# Fitting a minibinder to a PadR domain

How does a small protein cover a surface that is partly oily and partly charged? This site, on the transcription regulator PadR N-terminal domain-containing protein, mixes tyrosines, prolines and a valine with arginines and acidic residues. A binder has to shield the nonpolar groups from water without leaving charges buried and unpaired.

Target sequence: MRISPQTIAVLNALQKSSKGWTHGYELSKVTGLKSGTLYPILVRLHDEGWLEAKWEPSREQGRPPRHLYRITAAGSSESKEILQLGEAKRRTQRLAYER

Starting minibinder, 94 residues: DLEILEEVAKIFKKYATKLSVDESDPKNLLFVVPFELNNEKDLKNAKIGMELAEYARKNLGIKVSVIYDEEENSIWFILRLNKEQIEVAKKVKQ

The two are predicted to dock like this:
């Protein structure tokens, strides 16, 4: 599966919040991604089993429930590997550049 | 059936303020429907969207995600499509 820079940003944000559930709005703020880019990524990650989603019950009558997102154990393992490879590449490039 | 998908997409298009075709892998057809709390027209249109989503799931066997965006006052319908289905979606967008 191809992992875009935008997907990496979402995974990083989910990893930083791995203890708790995060609203889509907060992910949008942290990543800078608009709904048109963010929601397809969240849907794909959920389809792959890398995150879980649940409904937060609405406290106001008539308001639809909000989605909450959390990275799964599988998603955490996969994203850590991806992030570590990216960091290793950047460090190698920096050393080569300085020489 | 591609004809059923075309009909579903055309009906969605009537109620959506935005239609987007994402040809990445996986391929998506996205509809954005306005939804403000206590707006009777928005409630009616959202209900139609939910019924269309269920119809698509049942009759086309496709996945449809429904996401409420409280900040944008909208409901997003995200249809996961295959290669042949995305070409129909592109035709409807035009």
């Amino acid at each position: 599966m191809r992992i875009s820079p935008q997907t990496i940003a979402v995974l990083n944000a989910l990893q930083k919040s791995s203890k708790g559930w995060t609203h889509g709005y907060e992910l949008s703020k942290v990543t800078g991604l608009k709904s048109g880019t963010l929601y397809p990524i969240l849907v794909r990650l959920h389809d792959e089993g890398w995150l879980e989603a649940k409904w937060e019950p609405s406290r106001e009558q008539g308001r639809p429930p909000r989605h909450l997102y959390r990275i799964t154990a599988a998603g955490s393992s996969e994203s850590k590997e991806i992030l570590q490879l990216g960091e290793a590449k950047r460090r190698t490039q920096r050393l080569a550049y300085e020489r | 059936d591609l004809e059923i998908l075309e009909e579903v997409a055309k009906i969605f298009k009537k109620y959506a303020t935005k239609l987007s075709v994402d040809e990445s892998d996986p391929k998506n057809l996205l509809f954005v429907v306005p939804f403000e709390l206590n707006n009777e027209k928005d409630l009616k249109n959202a209900k139609i969207g939910m019924e269309l989503a269920e119809y698509a799931r049942k009759n086309l066997g496709i996945k449809v995600s429904v996401i409420y965006d409280e900040e944008e006052n909208s409901i997003w319908f995200i249809l996961r499509l295959n290669k042949e289905q995305i070409e129909v979606a592109k035709k409807v967008k035009q």

Every structure and binding outcome here is a computer prediction, and none is measured in an experiment. Each round makes one or two replacements in the reference, meaning the best design so far, and compares the variant with it. Replacements are always in the binder, and target residues are marked as such.

## The loops around the binder's sheet

Problem 1: Binder K63 grazes target D47, and binder E71 rests against target Y25. Would K63->T with E71->Y disrupt binding to the target?

Solution: Yes, predicted binding weakens, and the starting design remains the reference. Y71 still meets target Y25, but T63 has no lasting contact, and binder R80 leaves target V43. Either replacement could be responsible.

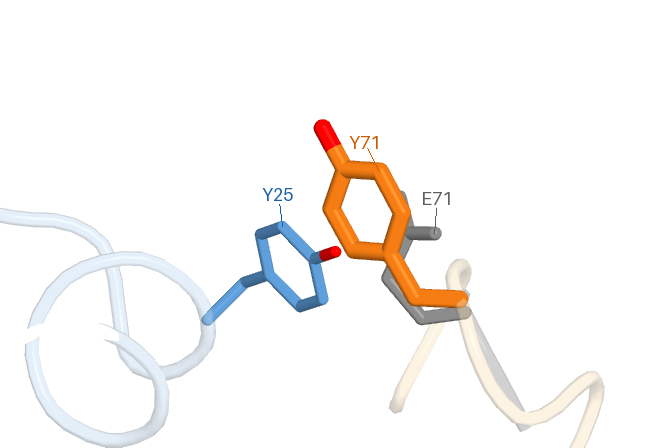
E71->Y beside target Y25, with the old side chain in gray, the new one in orange and the target in blue. The close-ups each come from a single predicted structure, whose polar contacts are dashed; the text goes by what most predictions agree on, which may be fewer bonds.

Problem 2: Binder N28, in a loop, only brushes target P40. Assume N28->K is introduced. Is binding predicted to drop?

Solution: Yes, it is predicted to drop steeply. The variant cannot be placed reliably on the target, so its contacts offer no explanation. A longer, positive side chain may suit this loop poorly as it sits in the starting design.

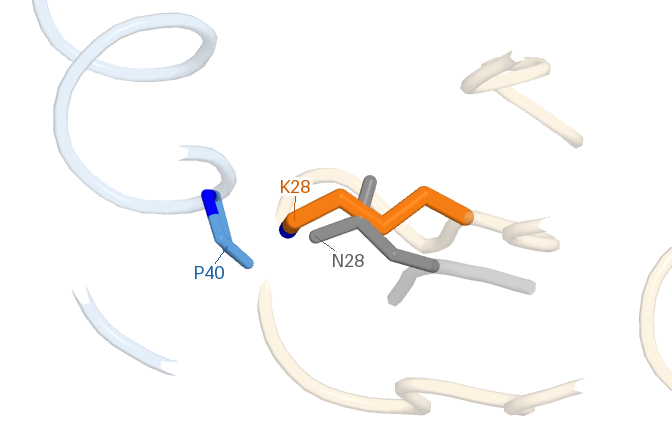
N28->K shown with target P40.

Problem 3: Binder E71 lies against target Y25. Is binding worse or better with E71->M?

Solution: Worse, in the prediction. Methionine touches target Y25 and S28, but the hydrogen bonds from binder D69 to target Y39 and from binder E72 to target S35 disappear. The added contact may come at the cost of shifting its polar neighbors.

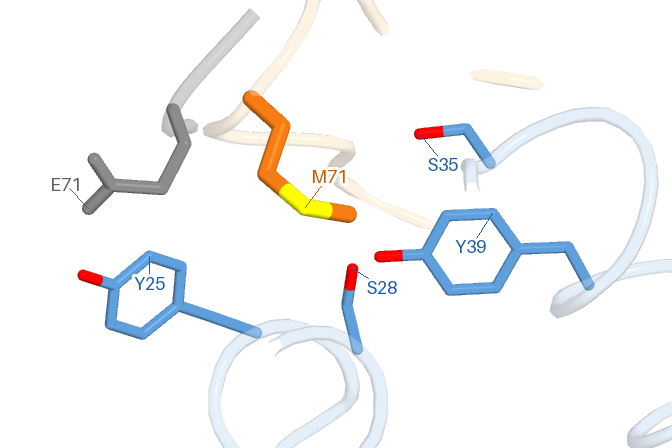
E71->M with target Y25, S28, S35 and Y39.

Problem 4: Binder E72 forms a hydrogen bond with target S35. How does the E72->N variant compare with the reference in predicted affinity?

Solution: It falls far short. Asparagine keeps that bond, yet target Y39 loses both its hydrogen bond to binder D69 and its contact with binder I78. Reaching the serine with a shorter, neutral side chain may pull the nearby sheet out of position.

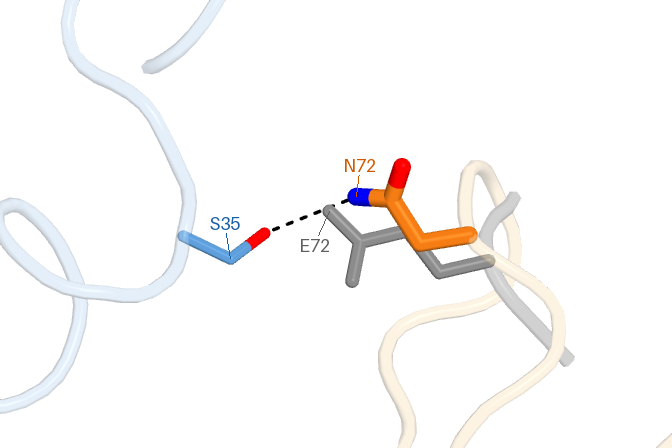
E72->N next to target S35.

Problem 5: Binder K63 makes only glancing contact with target D47. Which tag fits the K63->I variant: better, worse or tie?

Solution: Worse, by a wide predicted margin, and no dependable bound arrangement emerges. Isoleucine removes a positive charge near an acidic residue, so the lysine may contribute an attraction that needs little direct contact.

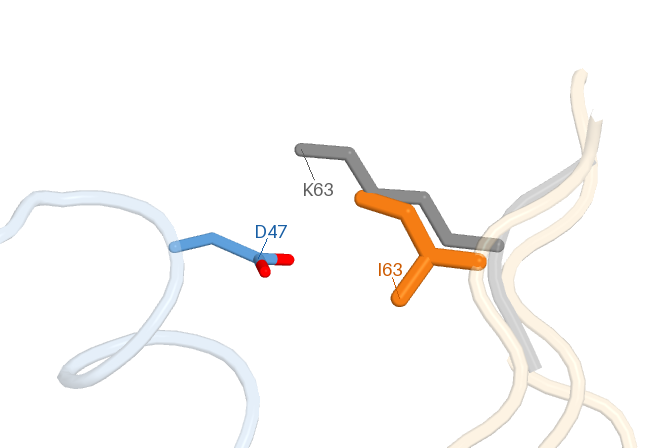
K63->I shown with target D47.

## The strands and loops facing the target's helices

Problem 6: Binder Y68 leans on target R63 and P64, while binder E72 bonds to target S35. Does Y68->L with E72->D weaken or strengthen the binder's grip?

Solution: It greatly weakens the predicted grip, leaving the binder's position uncertain. Leucine lacks the flat ring that suits proline and arginine, and aspartate has less reach than glutamate. Both could matter, and this round cannot separate them.

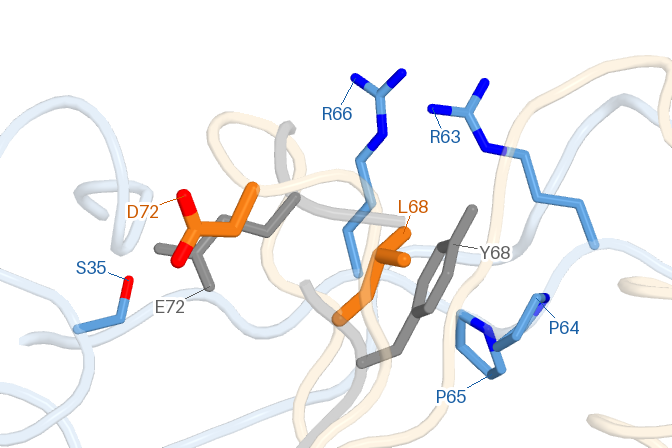
Y68->L and E72->D with target S35, R63, P64, P65 and R66.

Problem 7: Binder I67, on the third strand, sits against target Y39, and binder E71 against target Y25. Would I67->H with E71->K disrupt binding?

Solution: Yes, modelled binding is severely disrupted, with no trustworthy complex to inspect. A polar ring at a nonpolar contact is one plausible cause, and the reversed charge in the loop is another.

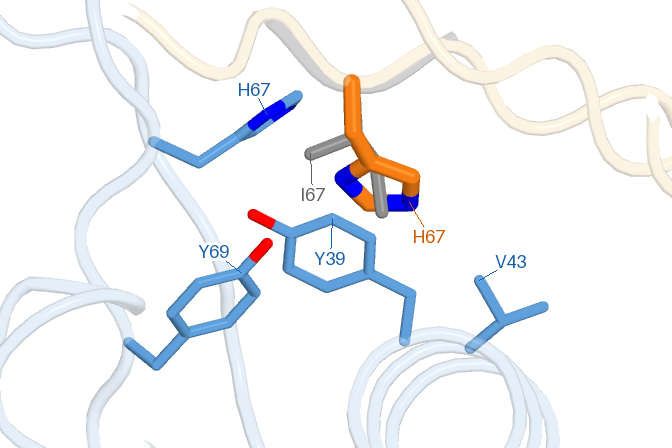
I67->H, with the variant laid onto the earlier design's pose, among target Y39, V43, H67 and Y69.

Problem 8: Binder I78, on the fourth strand, also touches target Y39. Assume I78->K is introduced. Is binding predicted to drop?

Solution: Yes, a large drop is predicted, and the variant finds no convincing position on the target. Lysine probably brings a charge into a nonpolar contact, where giving up its surrounding water is costly.

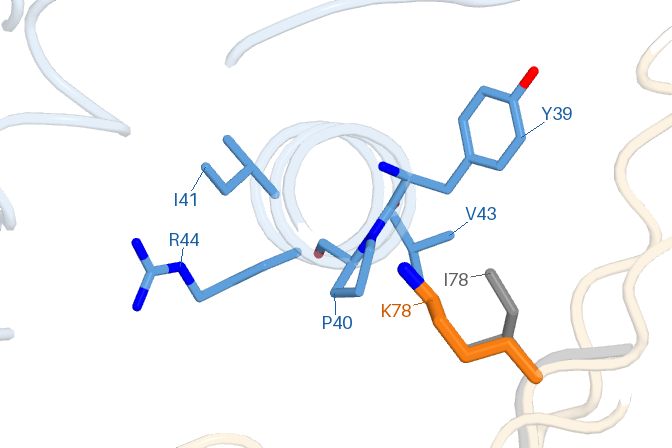
I78->K, overlaid on the earlier design's pose, with target Y39, P40, I41, V43 and R44.

Problem 9: Binder S65 contacts target V43, and binder E72 bonds to target S35. Is binding worse or better with S65->A and E72->N?

Solution: Much worse, as computed. Both new residues keep those contacts, and binder K63 gains a salt bridge to target D47. However, binder Y68 leaves target R63, and binder R80 leaves target V43. E72->N does poorly alone and could account for the result; the alanine does not rescue it.

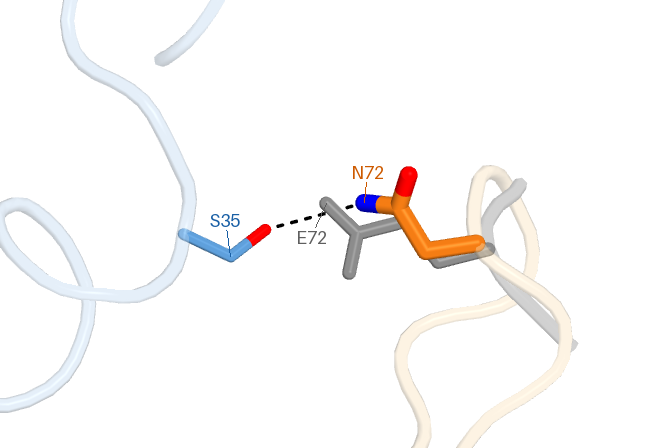
E72->N beside target S35.

Problem 10: Binder K63 skims target D47, while binder D69 forms hydrogen bonds with target S35 and Y39 and lies against that tyrosine. How does K63->F with D69->E compare with the reference in affinity?

Solution: It is predicted to fall far short, and its placement is unreliable. Phenylalanine removes the charge near target D47, while glutamate's extra carbon may misalign the hydrogen bonds. Their separate effects are unknown.

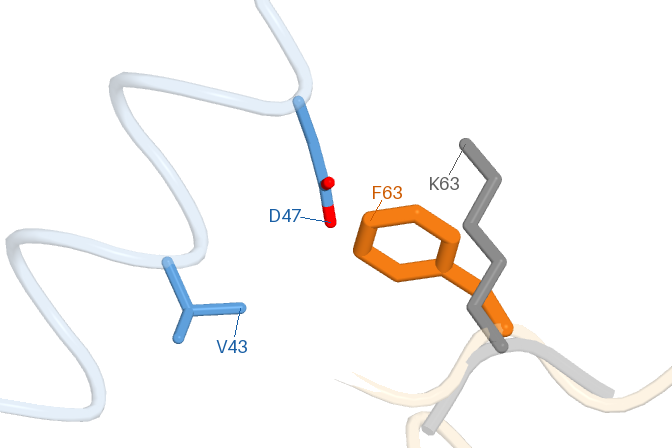
K63->F, superimposed on the earlier design's pose, with target V43 and D47.

Problem 11: Binder I67 presses against target Y39. Should the I67->F variant be tagged better, worse or tie?

Solution: Worse, with a large predicted loss and no well-defined complex. Phenylalanine is also hydrophobic, so the likely difficulty is size or shape: its rigid ring may not fit where isoleucine does.

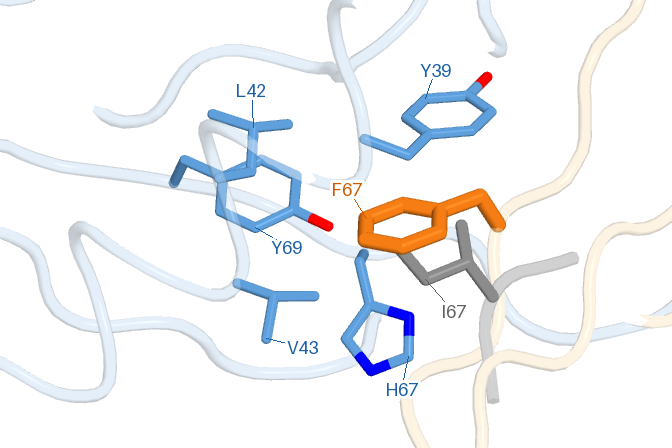
I67->F among target Y39, L42, V43, H67 and Y69.

Problem 12: Binder K63 is only just in contact with target D47. Does K63->Q weaken or strengthen the grip?

Solution: It sharply weakens the expected grip. Glutamine forms a hydrogen bond with target D47, while binder R80 loses contact with target V43. Every variant tried at binder position 63 removes the positive charge and fares worse, which suggests that even a neutral hydrogen bond is a poor substitute for it.

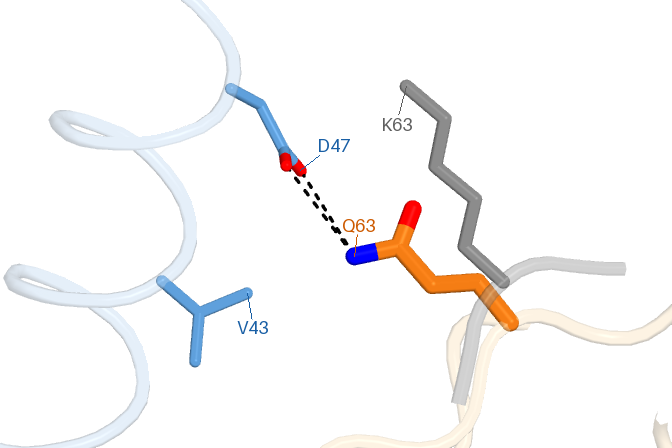
K63->Q with target V43 and D47.

Problem 13: Binder P34, on the second strand, has no persistent target contact, while binder W76 covers target S35, G36 and Y39. Would P34->I with W76->F disrupt binding?

Solution: No, the pair enhances predicted binding, and this variant becomes the reference. F76 touches target S35 and Y39 but not G36, and I34 still has no stable partner on the target.

Elsewhere, target R44 trades its contact with binder P26 for a salt bridge and a backbone hydrogen bond with binder D22, plus a hydrogen bond with binder S24. Binder F35 and L37 leave target P64 and R63, respectively. The smaller ring, the removal of proline from a strand, or both may let the binder settle differently.

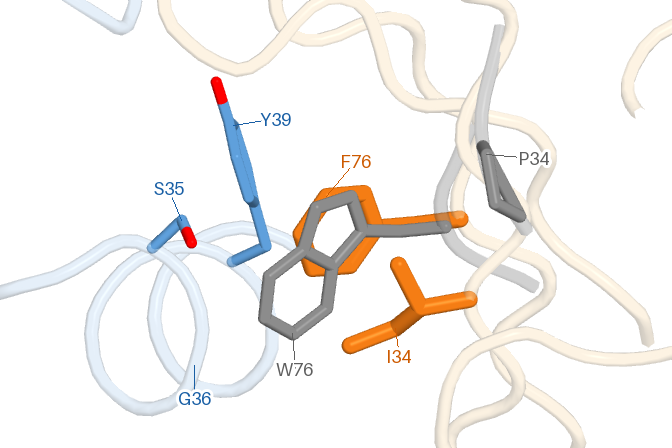
W76->F and P34->I with target S35, G36 and Y39.

Problem 14: In the new reference, binder S65 lightly touches target V43. Assume S65->I is introduced. Is binding predicted to drop?

Solution: Yes, it is predicted to drop a long way, with no reliable bound structure. Isoleucine looks like a natural partner for valine, but there may be too little room for a branched side chain.

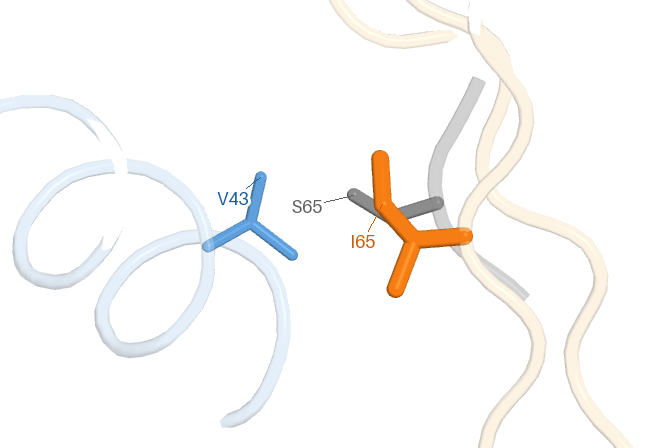
S65->I beside target V43.

Problem 15: Binder D69 touches and hydrogen-bonds to target Y39. Binder R80 lies along target V43 and forms a salt bridge with target D47. Is binding worse or better with D69->G and R80->Y?

Solution: Far worse, according to the prediction, which cannot settle on a placement. Glycine removes a bonding side chain and may loosen the strand, while tyrosine cannot form a salt bridge. Either loss might be enough.

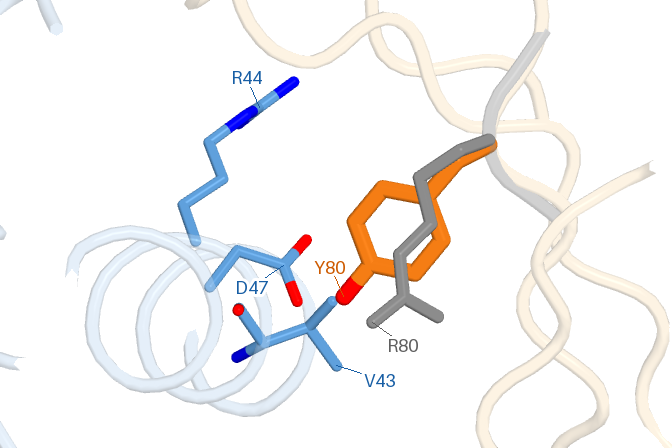
R80->Y, laid onto the earlier design's pose, with target V43, R44 and D47.

## The rim of the interface and the binder's helices

Problem 16: Binder N73 forms a hydrogen bond with R63 in a target loop. How does the N73->D variant compare with the reference in affinity?

Solution: It is predicted to outperform the reference and takes its place. D73 lies against target R63 and forms a salt bridge with it. Binder L37 regains contact with that arginine, binder I75 meets target P64, and binder I78 reaches target P40. Aspartate adds a complementary charge with almost no change of shape, which apparently outweighs repulsion from nearby target E60.

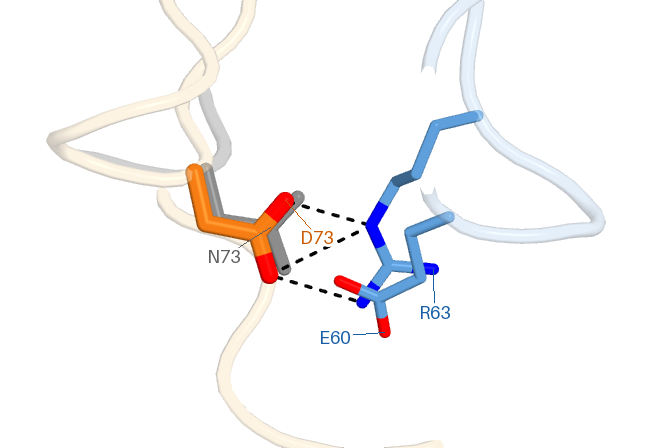
N73->D with target E60 and R63.

Problem 17: Binder F12, in the first helix, has no regular contact with the target. Is the tag for F12->Y better, worse or tie?

Solution: A predicted tie, so the reference keeps F12. Tyrosine makes no lasting contact either, and its added hydroxyl is probably too far from the interface to matter.

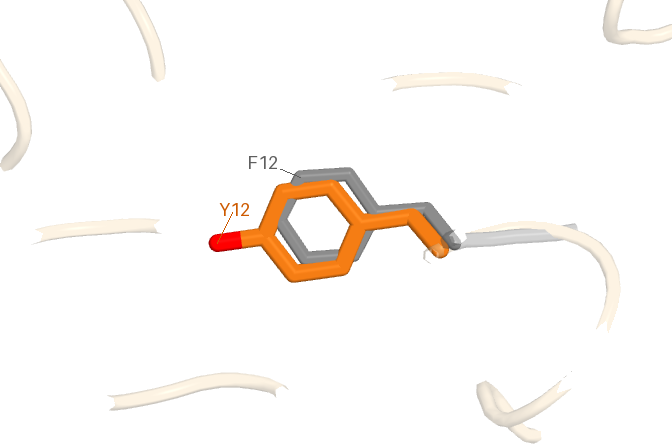
F12->Y, with no target residue close enough to be drawn.

Problem 18: Binder N28 now rests on target R44 and shares a backbone hydrogen bond with it. Binder D42, in the second helix, has no sustained target contact. Does N28->K with D42->Q weaken or strengthen the grip?

Solution: Neither; the predicted grip is essentially unchanged, and the reference stays. K28 keeps the contacts with target R44, touches target M1 and forms a salt bridge with target E48. Binder L37 gains a backbone hydrogen bond to target R63, while Q42 remains uninvolved. The added contacts bring no clear benefit.

The contrast with round 2 may reflect the loop's changed setting beside target R44, although compensation by D42->Q cannot be excluded.

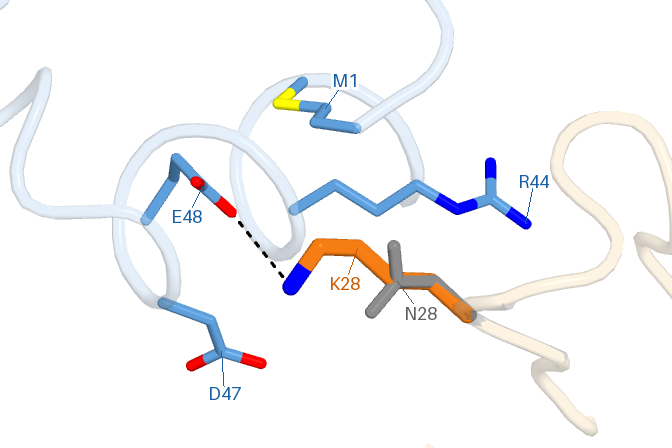
N28->K with target M1, R44, D47 and E48.

## The interface as a whole

The best design overall comes from round 16 and carries P34->I, W76->F and N73->D. It is predicted to bind far better than the starting design, and its interface is modelled with confidence.

Final sequence: DLEILEEVAKIFKKYATKLSVDESDPKNLLFVVIFELNNEKDLKNAKIGMELAEYARKNLGIKVSVIYDEEEDSIFFILRLNKEQIEVAKKVKQ

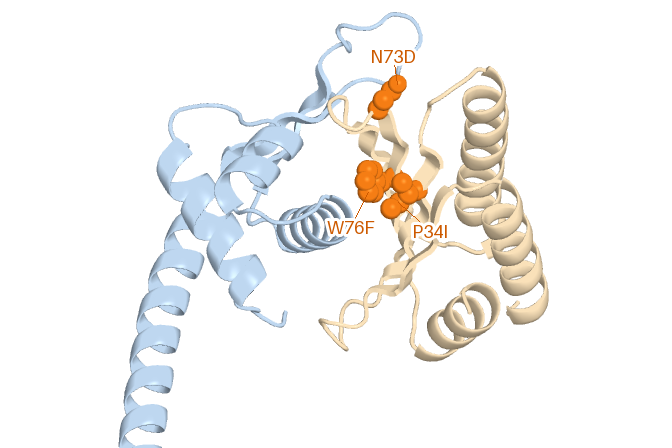
The whole final complex, with the target in pale blue, the binder in pale orange and the side chains that differ from the start as orange spheres.

What does this target want from a binder? At the center, the predictions favor closely fitted nonpolar side chains over target Y39, P40 and V43, supplied by binder L30, I67, F76 and I78. The evidence for F76 comes only in combination with I34. Beside this patch, binder Y68 and I75 cover target P64.

Around the center, they favor complementary charges: binder D22, D73 and E70 pair with target R44, R63 and R66, respectively, while binder K63 and R80 pair with target D47. Of these, K63 and D73 have support from single replacements. The favored design also keeps binder E71 against target Y25, along with hydrogen bonds from binder D69 to target Y39 and from binder E72 to target S35.

The predictions argue against extra bulk at binder positions 65 and 67, lysine at 78, a neutral residue at 63 and a shorter side chain at 72. They also discourage adding a contact at the expense of those already made around target Y39 and V43.